The target is NAD(P)H-quinone oxidoreductase subunit O from Synechococcus sp.

Target sequence: MAIKRGTLVRAIREKLQGSLEAQASDPLIPNYVFETPGEVVDIKDDYLQIKFGAVPTPPIWLRADQVEEIAS

Starting antibody Fv, with heavy (HC) and light (LC) chains each numbered sequentially: VH: QVQLVESGGGVVRPGRSLRLSCAASGFTISDSGMNWVRQAPGKGLEWVAYISRSGSRKYYRDSVKGRFTISRDDSKNTLYLQMNSLRTEDTAVYYCARTEGHFHGAFILALMLAVWGLGTTVTVSS VL: DIVMTQSPLSLSVTPGEPASISCRSSQSVENSYGQTWLDWYLQKPGHSPQLLIYLASNRFSGVPDRFSGSGSGTEYTLKISRVEAEDVGVYYCMQSYDQPYTFGQGTKLEIK

Predicted structure:
Amino acid sequence: MAIKRGTLVRAIREKLQGSLEAQASDPLIPNYVFETPGEVVDIKDDYLQIKFGAVPTPPIWLRADQVEEIAS
Amino acid sequence: QVQLVESGGGVVRPGRSLRLSCAASGFTISDSGMNWVRQAPGKGLEWVAYISRSGSRKYYRDSVKGRFTISRDDSKNTLYLQMNSLRTEDTAVYYCARTEGHFHGAFILALMLAVWGLGTTVTVSS
Amino acid sequence: DIVMTQSPLSLSVTPGEPASISCRSSQSVENSYGQTWLDWYLQKPGHSPQLLIYLASNRFSGVPDRFSGSGSGTEYTLKISRVEAEDVGVYYCMQSYDQPYTFGQGTKLEIK
């Protein structure tokens, strides 16, 4: 799976449950993370910084294995 | 205790190969990206190579591309650097270093070289 | 490659006095969302490097509060409010904004 900057992704709820990323953020990950597409804006190691364009929040960091590419 | 120990250094002639190993104890490398950083005698630090935690991303400094190969064996908790076609300018102490990922909430990721090995010396000379 | 330039390259400080080391990058190491990929390391004589500061201003675990980092864009500073004998060594800034990752040349700190 070759995710790059500009790729549209969706977070996979089952893969965030109990993860270090979920534990490091607020106790509840907002529903928009799973309900709207996000754009990969940076990549470091196996981590992706993802901007969810319809919401005015900062981008969030997720692991590449916690998201799936959205086919267009 | 968390520790990284390099081995495999030595004295070799130009054109030869060496394989460096970096054994981890007190933690599993499967959770981390890993690096090789070198330091020539009397000189500063120079990043050499990186491998991501999944192994899907590998990066090299230009001067070693095509000659050096970074790899990991998570079942042996060990990082490797295969160094082919060695040159005199590759003479250095080679450190392995663990990239630690720390989150400050969901919005900030820190990736930092938090654990360093003891170093192994590679000398390339005629 | 992003070139990291440190100043001064050598520093001699009386114990208890402050020290300041600067690091300039050839291009911004701060991403468009305000994250700064700039770290500081110390290599004590005869030892491996150790992390001091990450993301320009955050002290790593166990680092005394006399160490502080600041800066943005292309200009970064490490300050030691009161230098102690154990602070002797070579200080390096490092950028991890873009490959290849690069270090500054190092700043050697000595006690007068």

All structures and outcomes here are computed predictions, and none has been checked by experiment.

## Trial 1

HC Ala106 rests against the target's Ile60 and shares a backbone hydrogen bond with Trp61 (residues without HC or LC are the target's). LC Ser32 and LC Tyr101 make no lasting contact. What does HC p.Ala106Ile + LC p.Ser32Asp + LC p.Tyr101Arg do?

Predicted affinity rises, and this design becomes the parent for the next trial. HC Ile106 adds packing against Ser25, LC Arg101 forms a salt bridge with Asp45, and LC Asp32 finds no partner. Either new contact could help, but the three mutations share the credit.

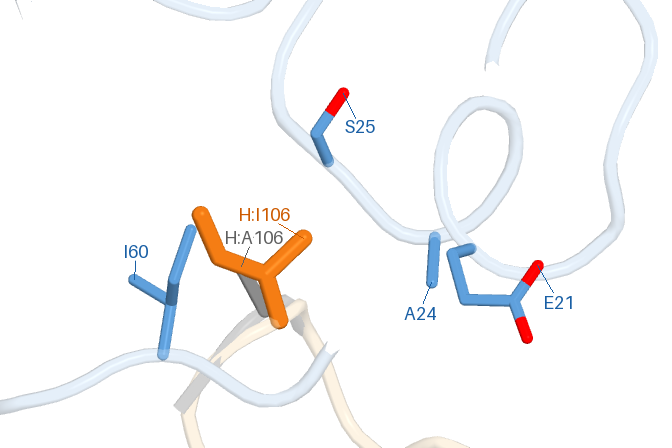
HC p.Ala106Ile near Ser25 and Ile60, with the old side chain gray, the new one orange and target residues blue. The close-ups each come from a single predicted structure, whose polar contacts are dashed; a bond that most other predictions lack is treated as absent in the text.

## Trial 2

HC Arg53 bonds to Asp46 and Asp65 but lies against the similarly charged Arg63. HC Arg57 bonds to Ile3's backbone, and HC Phe103 contacts Glu21, Ala24, Tyr47 and Trp61. How does HC p.Arg53Ser + HC p.Arg57Ser + HC p.Phe103Trp fare?

It scores about level with the parent, which stays. HC Ser53 hydrogen-bonds to Asp46 and Arg63, while HC Ser57 loses contact. HC Trp103 bonds to Trp61's backbone as HC Ile106 loses its own bond there, so gains and losses may cancel.

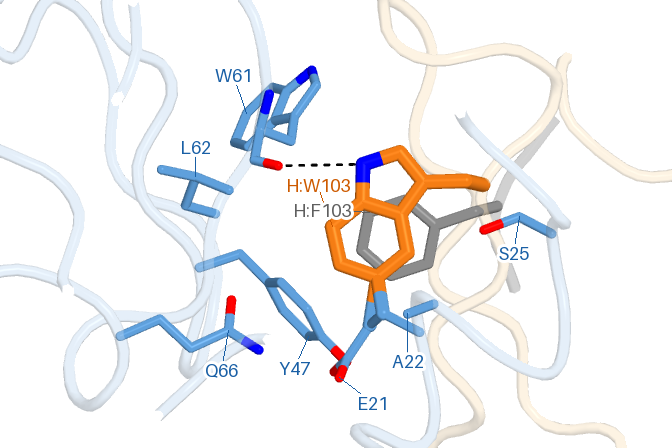
HC p.Phe103Trp among Glu21, Ser25, Tyr47 and Trp61.

## Trial 3

HC Gly33 only grazes Asp46, HC Arg53 still adjoins Arg63, and HC Phe103 still lies on Tyr47 and Trp61. What follows from HC p.Gly33Ser + HC p.Arg53Ser + HC p.Phe103Arg?

The design scores above the parent and replaces it. HC Ser33 hydrogen-bonds to Asp45 and Asp46, and HC Ser53 to Asp46 and Arg63. HC Arg103 keeps the contacts with both rings, bonds to Trp61's backbone and pairs with Asp26. Small hydroxyl side chains plausibly suit the acidic loop and avoid repelling Arg63, though no mutation is isolated.

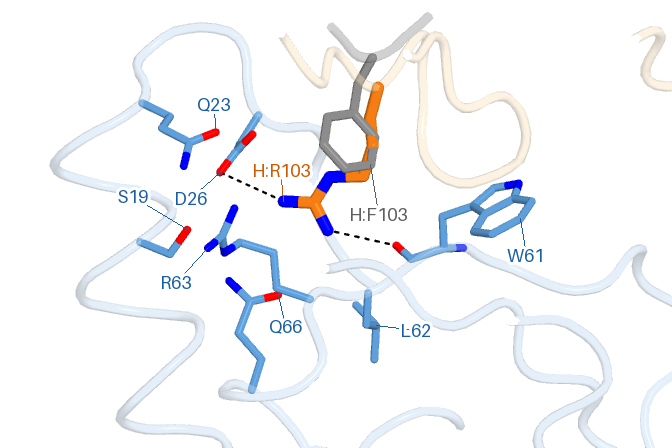
HC p.Phe103Arg with Asp26, Trp61 and Arg63.

## Trial 4

HC Ser52 brushes Asp46, LC Ser96 brushes Lys44, and HC His102 has no regular partner. What comes of HC p.Ser52Arg + HC p.His102Ile + LC p.Ser96Asp?

Predicted affinity hardly moves, so the parent stands. HC Arg52 bonds to Asp45's backbone, and HC Ile102 remains unengaged. LC Asp96 makes a backbone bond to Lys44, but its negative charge near Asp45 may offset the gains.

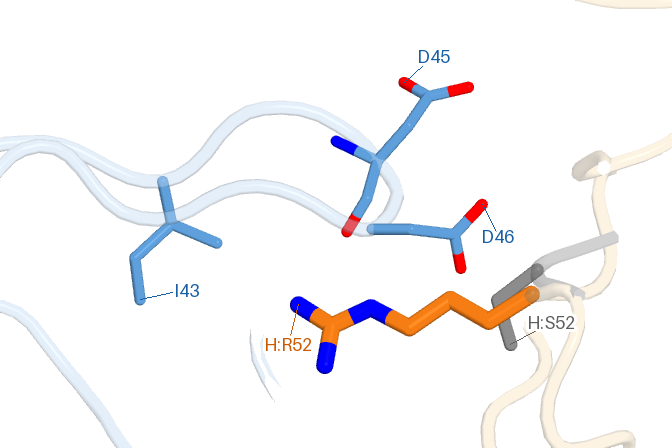
HC p.Ser52Arg beside Ile43, Asp45 and Asp46.

## Trial 5

The backbone of HC Gly101, in CDR-H3, hydrogen-bonds to Tyr47. What happens with HC p.Gly101Pro?

Predicted affinity is slightly higher, and the mutation is kept. The proline ring packs against Leu20 and Tyr47, while HC Arg103 shifts its salt bridge from Asp26 to Glu21. Nonpolar contact and a stiffer loop may outweigh the lost hydrogen bond.

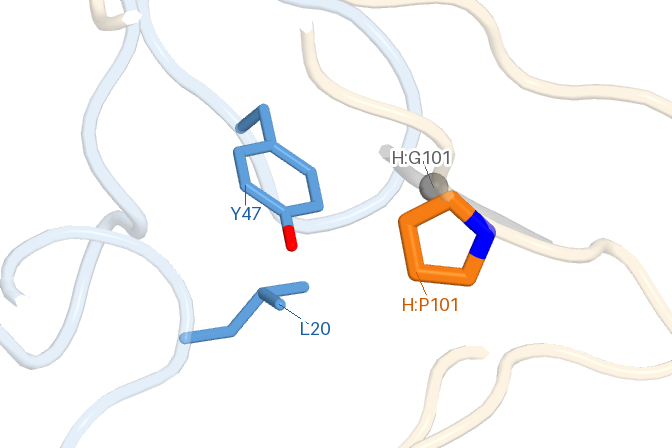
HC p.Gly101Pro beside Leu20 and Tyr47.

## Trial 6

LC Asn31 hydrogen-bonds to Asp42 and Gln49, LC Gln35 to Trp61, and the backbone of LC Tyr97 to Lys44. Where does LC p.Asn31Phe + LC p.Gln35Met + LC p.Tyr97Trp land?

It scores slightly below the parent and is dropped. LC Phe31 merely leans on Gln49, LC Met35 disengages, and LC Trp97 retains the backbone bond. The likely cost is replacing two amides with side chains that cannot reproduce their hydrogen bonds.

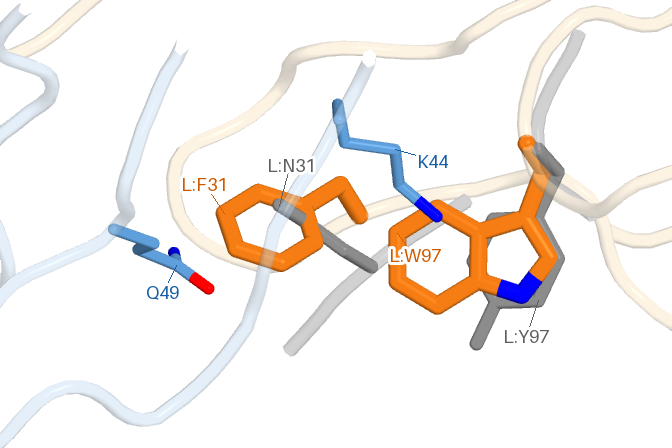
LC p.Asn31Phe + LC p.Tyr97Trp near Lys44 and Gln49, with the parent overlaid on the new pose.

## Trial 7

HC Phe107 sits against Pro58 and Ile60. What is the effect of HC p.Phe107Tyr?

Predicted affinity is essentially unchanged, and phenylalanine stays. Tyrosine covers the same two residues, suggesting that the ring does the work and the hydroxyl adds little.

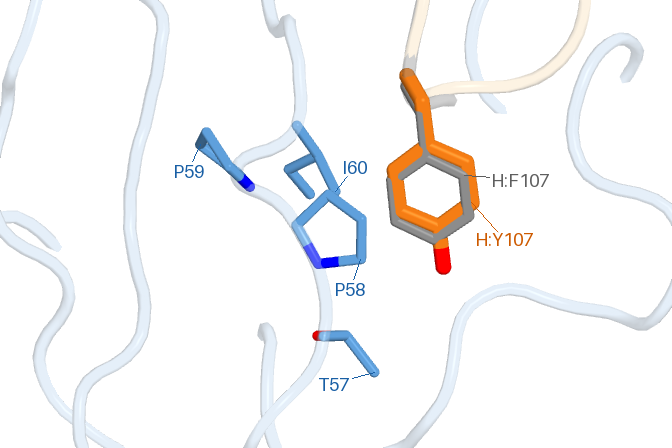
HC p.Phe107Tyr alongside Thr57, Pro58, Pro59 and Ile60.

## Trial 8

LC Arg101 holds a salt bridge with Asp45. How does the reversion LC p.Arg101Tyr compare?

The two designs score alike, so arginine remains. Tyrosine makes no consistent contact, but HC Tyr50 picks up a hydrogen bond to Asp45, perhaps compensating. The salt bridge appears dispensable in this parent.

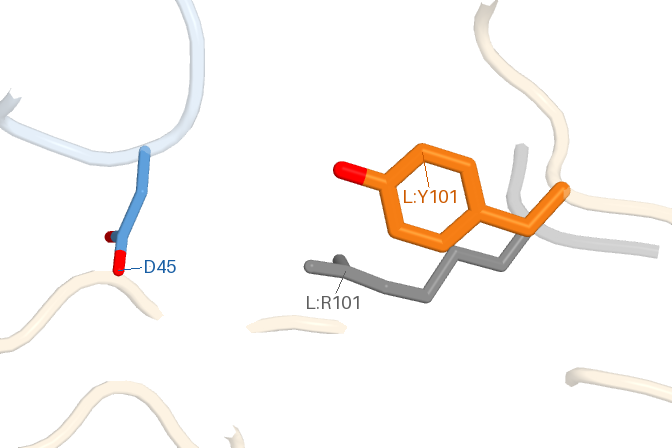
LC p.Arg101Tyr near Asp45.

## Trial 9

HC Phe107 contacts Pro58 and Ile60, LC Gln35 bonds to Trp61, and LC Tyr97 bonds through its backbone to Lys44. What does HC p.Phe107Tyr + LC p.Gln35Glu + LC p.Tyr97Arg yield?

Predicted affinity holds roughly steady, and the parent is retained. Those contacts survive, and LC Glu35 adds a hydrogen bond to Gln49. LC Arg97 brings positive charge near Arg5 and Lys44, possibly cancelling any benefit.

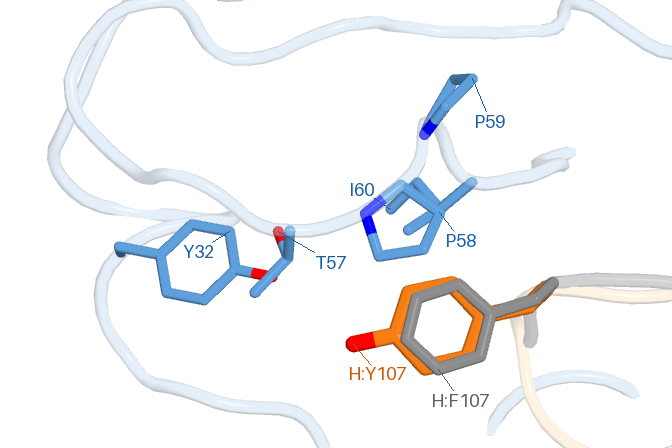
HC p.Phe107Tyr with Tyr32, Pro58 and Ile60.

## Trial 10

HC Arg57 now only skims Ile3, Ile43 and Asp45. How does HC p.Arg57His perform?

It roughly ties with the parent and is set aside. Histidine just reaches Met1, so one marginal contact seems to replace another.

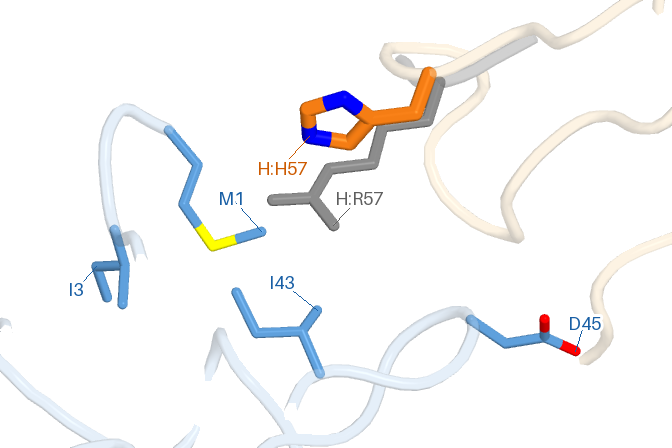
HC p.Arg57His near Met1, Ile3, Ile43 and Asp45.

## Trial 11

HC Arg103 touches Leu20 and Ala24, pairs with Glu21 and bonds to Trp61's backbone. What does the reversion HC p.Arg103Phe do?

Predicted affinity is about the same, and arginine stays. Phenylalanine gives up the polar bonds but packs against Leu20, Glu21, Ala24 and Tyr47. Covering this surface may matter more than charge.

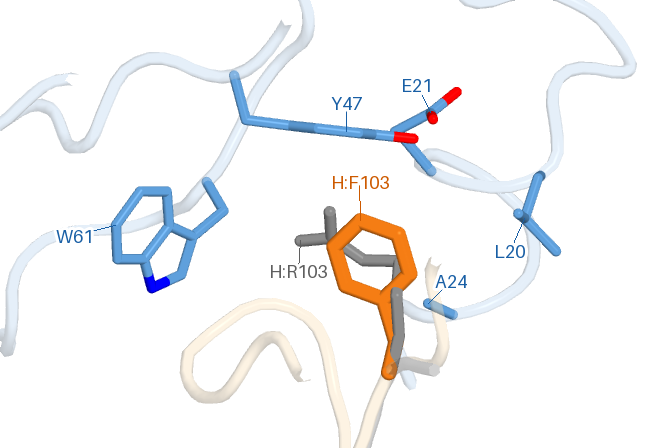
HC p.Arg103Phe among Leu20, Glu21, Ala24, Tyr47 and Trp61.

## Trial 12

LC Asn31, in CDR-L1, hydrogen-bonds to the strand residues Asp42 and Gln49. What results from LC p.Asn31Gln?

Predicted affinity rises slightly, making this the parent. Glutamine bonds to the same partners. Its extra methylene might ease the geometry, but the contacts do not explain the gain.

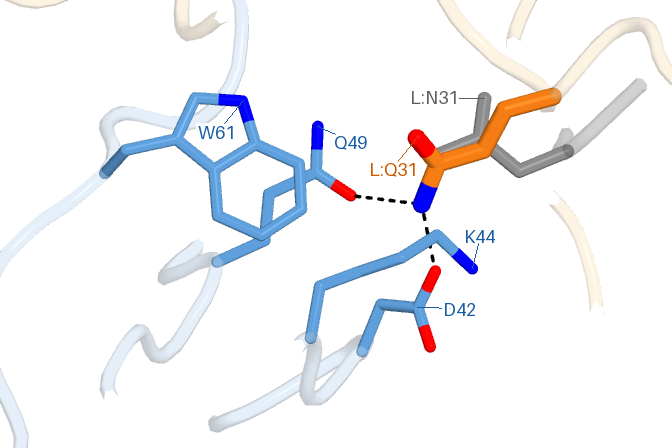
LC p.Asn31Gln with Asp42, Lys44, Gln49 and Trp61.

## Trial 13

HC Leu109 nestles against Tyr47 and Trp61. Where does HC p.Leu109Val score?

It comes out about even with the parent, which keeps leucine. Valine reaches both rings, so a shorter aliphatic side chain apparently suffices.

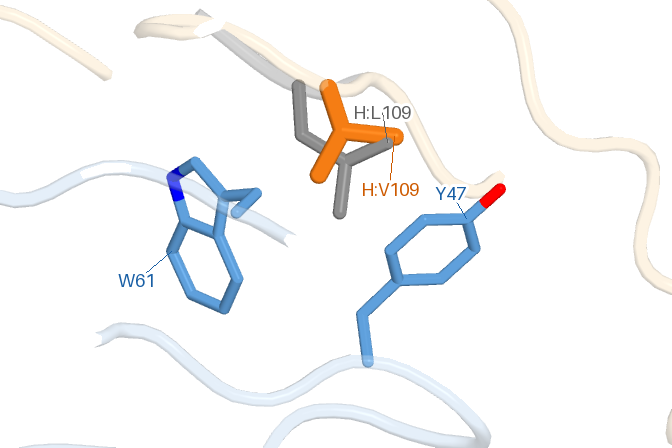
HC p.Leu109Val beside Tyr47 and Trp61.

## Trial 14

HC Ser52, in CDR-H2, lightly touches Asp46. What does HC p.Ser52Arg do alone?

Predicted affinity is slightly lower, and serine stays. Arginine packs against Asp45 and Asp46 and bonds to Asp45's backbone, yet forms no salt bridge. Accommodating the long side chain may cost more than these contacts return.

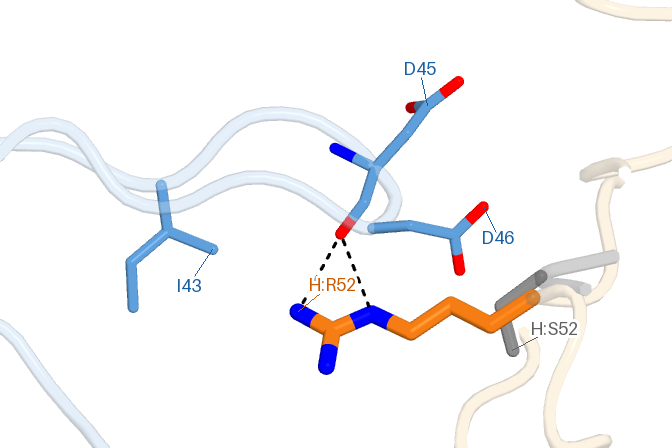
HC p.Ser52Arg near Ile43, Asp45 and Asp46.

## Trial 15

With HC Ser52 still grazing Asp46, how does HC p.Ser52Tyr fare?

Predicted affinity falls, and the parent is kept. Tyrosine makes the same contacts as arginine did, while LC Gln31 loses its bond to Asp42. Bulk here may nudge the wider interface out of place, a cost that the accompanying mutations could have masked in trial 4.

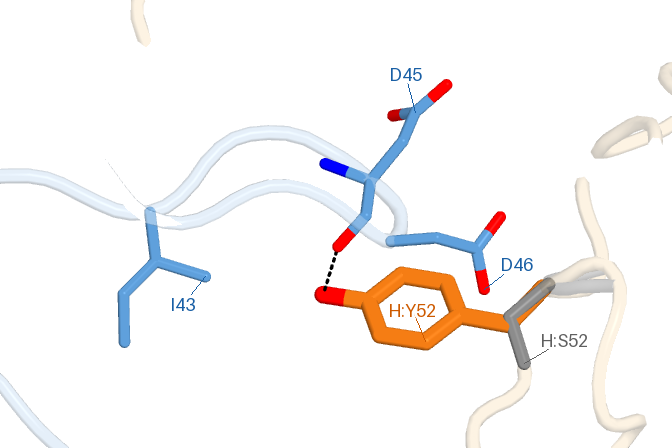
HC p.Ser52Tyr beside Ile43, Asp45 and Asp46.

## Trial 16

LC Gln35 hydrogen-bonds to Trp61. What follows from LC p.Gln35Glu alone?

Predicted affinity changes little, leaving the parent in place. Glutamate keeps the bond and adds packing against Trp61, which suggests that either hydrogen-bond acceptor serves.

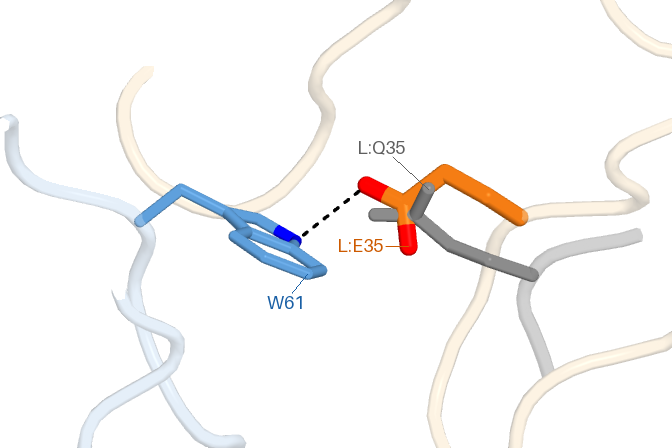
LC p.Gln35Glu next to Trp61.

## What the predictions favor

The best design comes from trial 12 and carries HC p.Gly33Ser + HC p.Arg53Ser + HC p.Gly101Pro + HC p.Phe103Arg + HC p.Ala106Ile + LC p.Asn31Gln + LC p.Ser32Asp + LC p.Tyr101Arg. Its predicted affinity is far higher than the starting design's, and its interface is modelled with moderate confidence.

Final sequence: VH: QVQLVESGGGVVRPGRSLRLSCAASGFTISDSSMNWVRQAPGKGLEWVAYISSSGSRKYYRDSVKGRFTISRDDSKNTLYLQMNSLRTEDTAVYYCARTEPHRHGIFILALMLAVWGLGTTVTVSS VL: DIVMTQSPLSLSVTPGEPASISCRSSQSVEQDYGQTWLDWYLQKPGHSPQLLIYLASNRFSGVPDRFSGSGSGTEYTLKISRVEAEDVGVYYCMQSYDQPRTFGQGTKLEIK

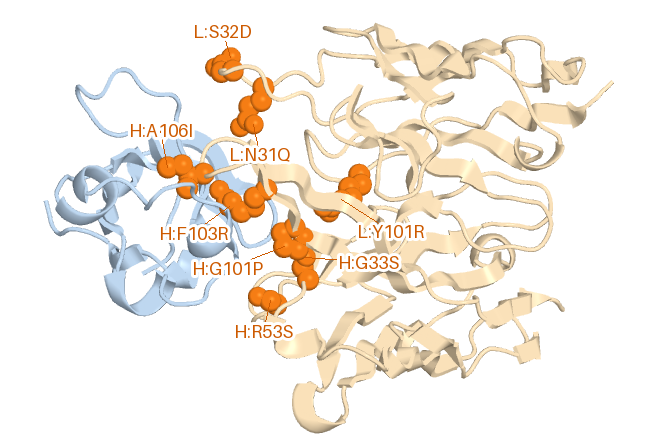
The final complex, with the target pale blue, the binder pale orange and the mutated side chains as orange spheres.

The predictions favor a CDR-H3 that covers the nonpolar surface around Tyr47, Ile60 and Trp61. That means proline at HC 101, arginine or phenylalanine at HC 103, an aromatic ring at HC 107 and leucine or valine at HC 109. HC Ile106, HC Leu111 and LC Trp37 complete the packing, though none is tested alone.

Around this core, they favor hydrogen bonds: glutamine at LC 31 for Asp42 and Gln49, an acceptor at LC 35 for Trp61, and probably serines at HC 33 and HC 53 facing the Asp45–Asp46 loop. The salt bridges from HC Arg103 and LC Arg101 each appear optional. The predictions argue against bulky residues at HC 52, even when they add contacts, and against making LC 31 and LC 35 both hydrophobic, a change tried only alongside LC p.Tyr97Trp.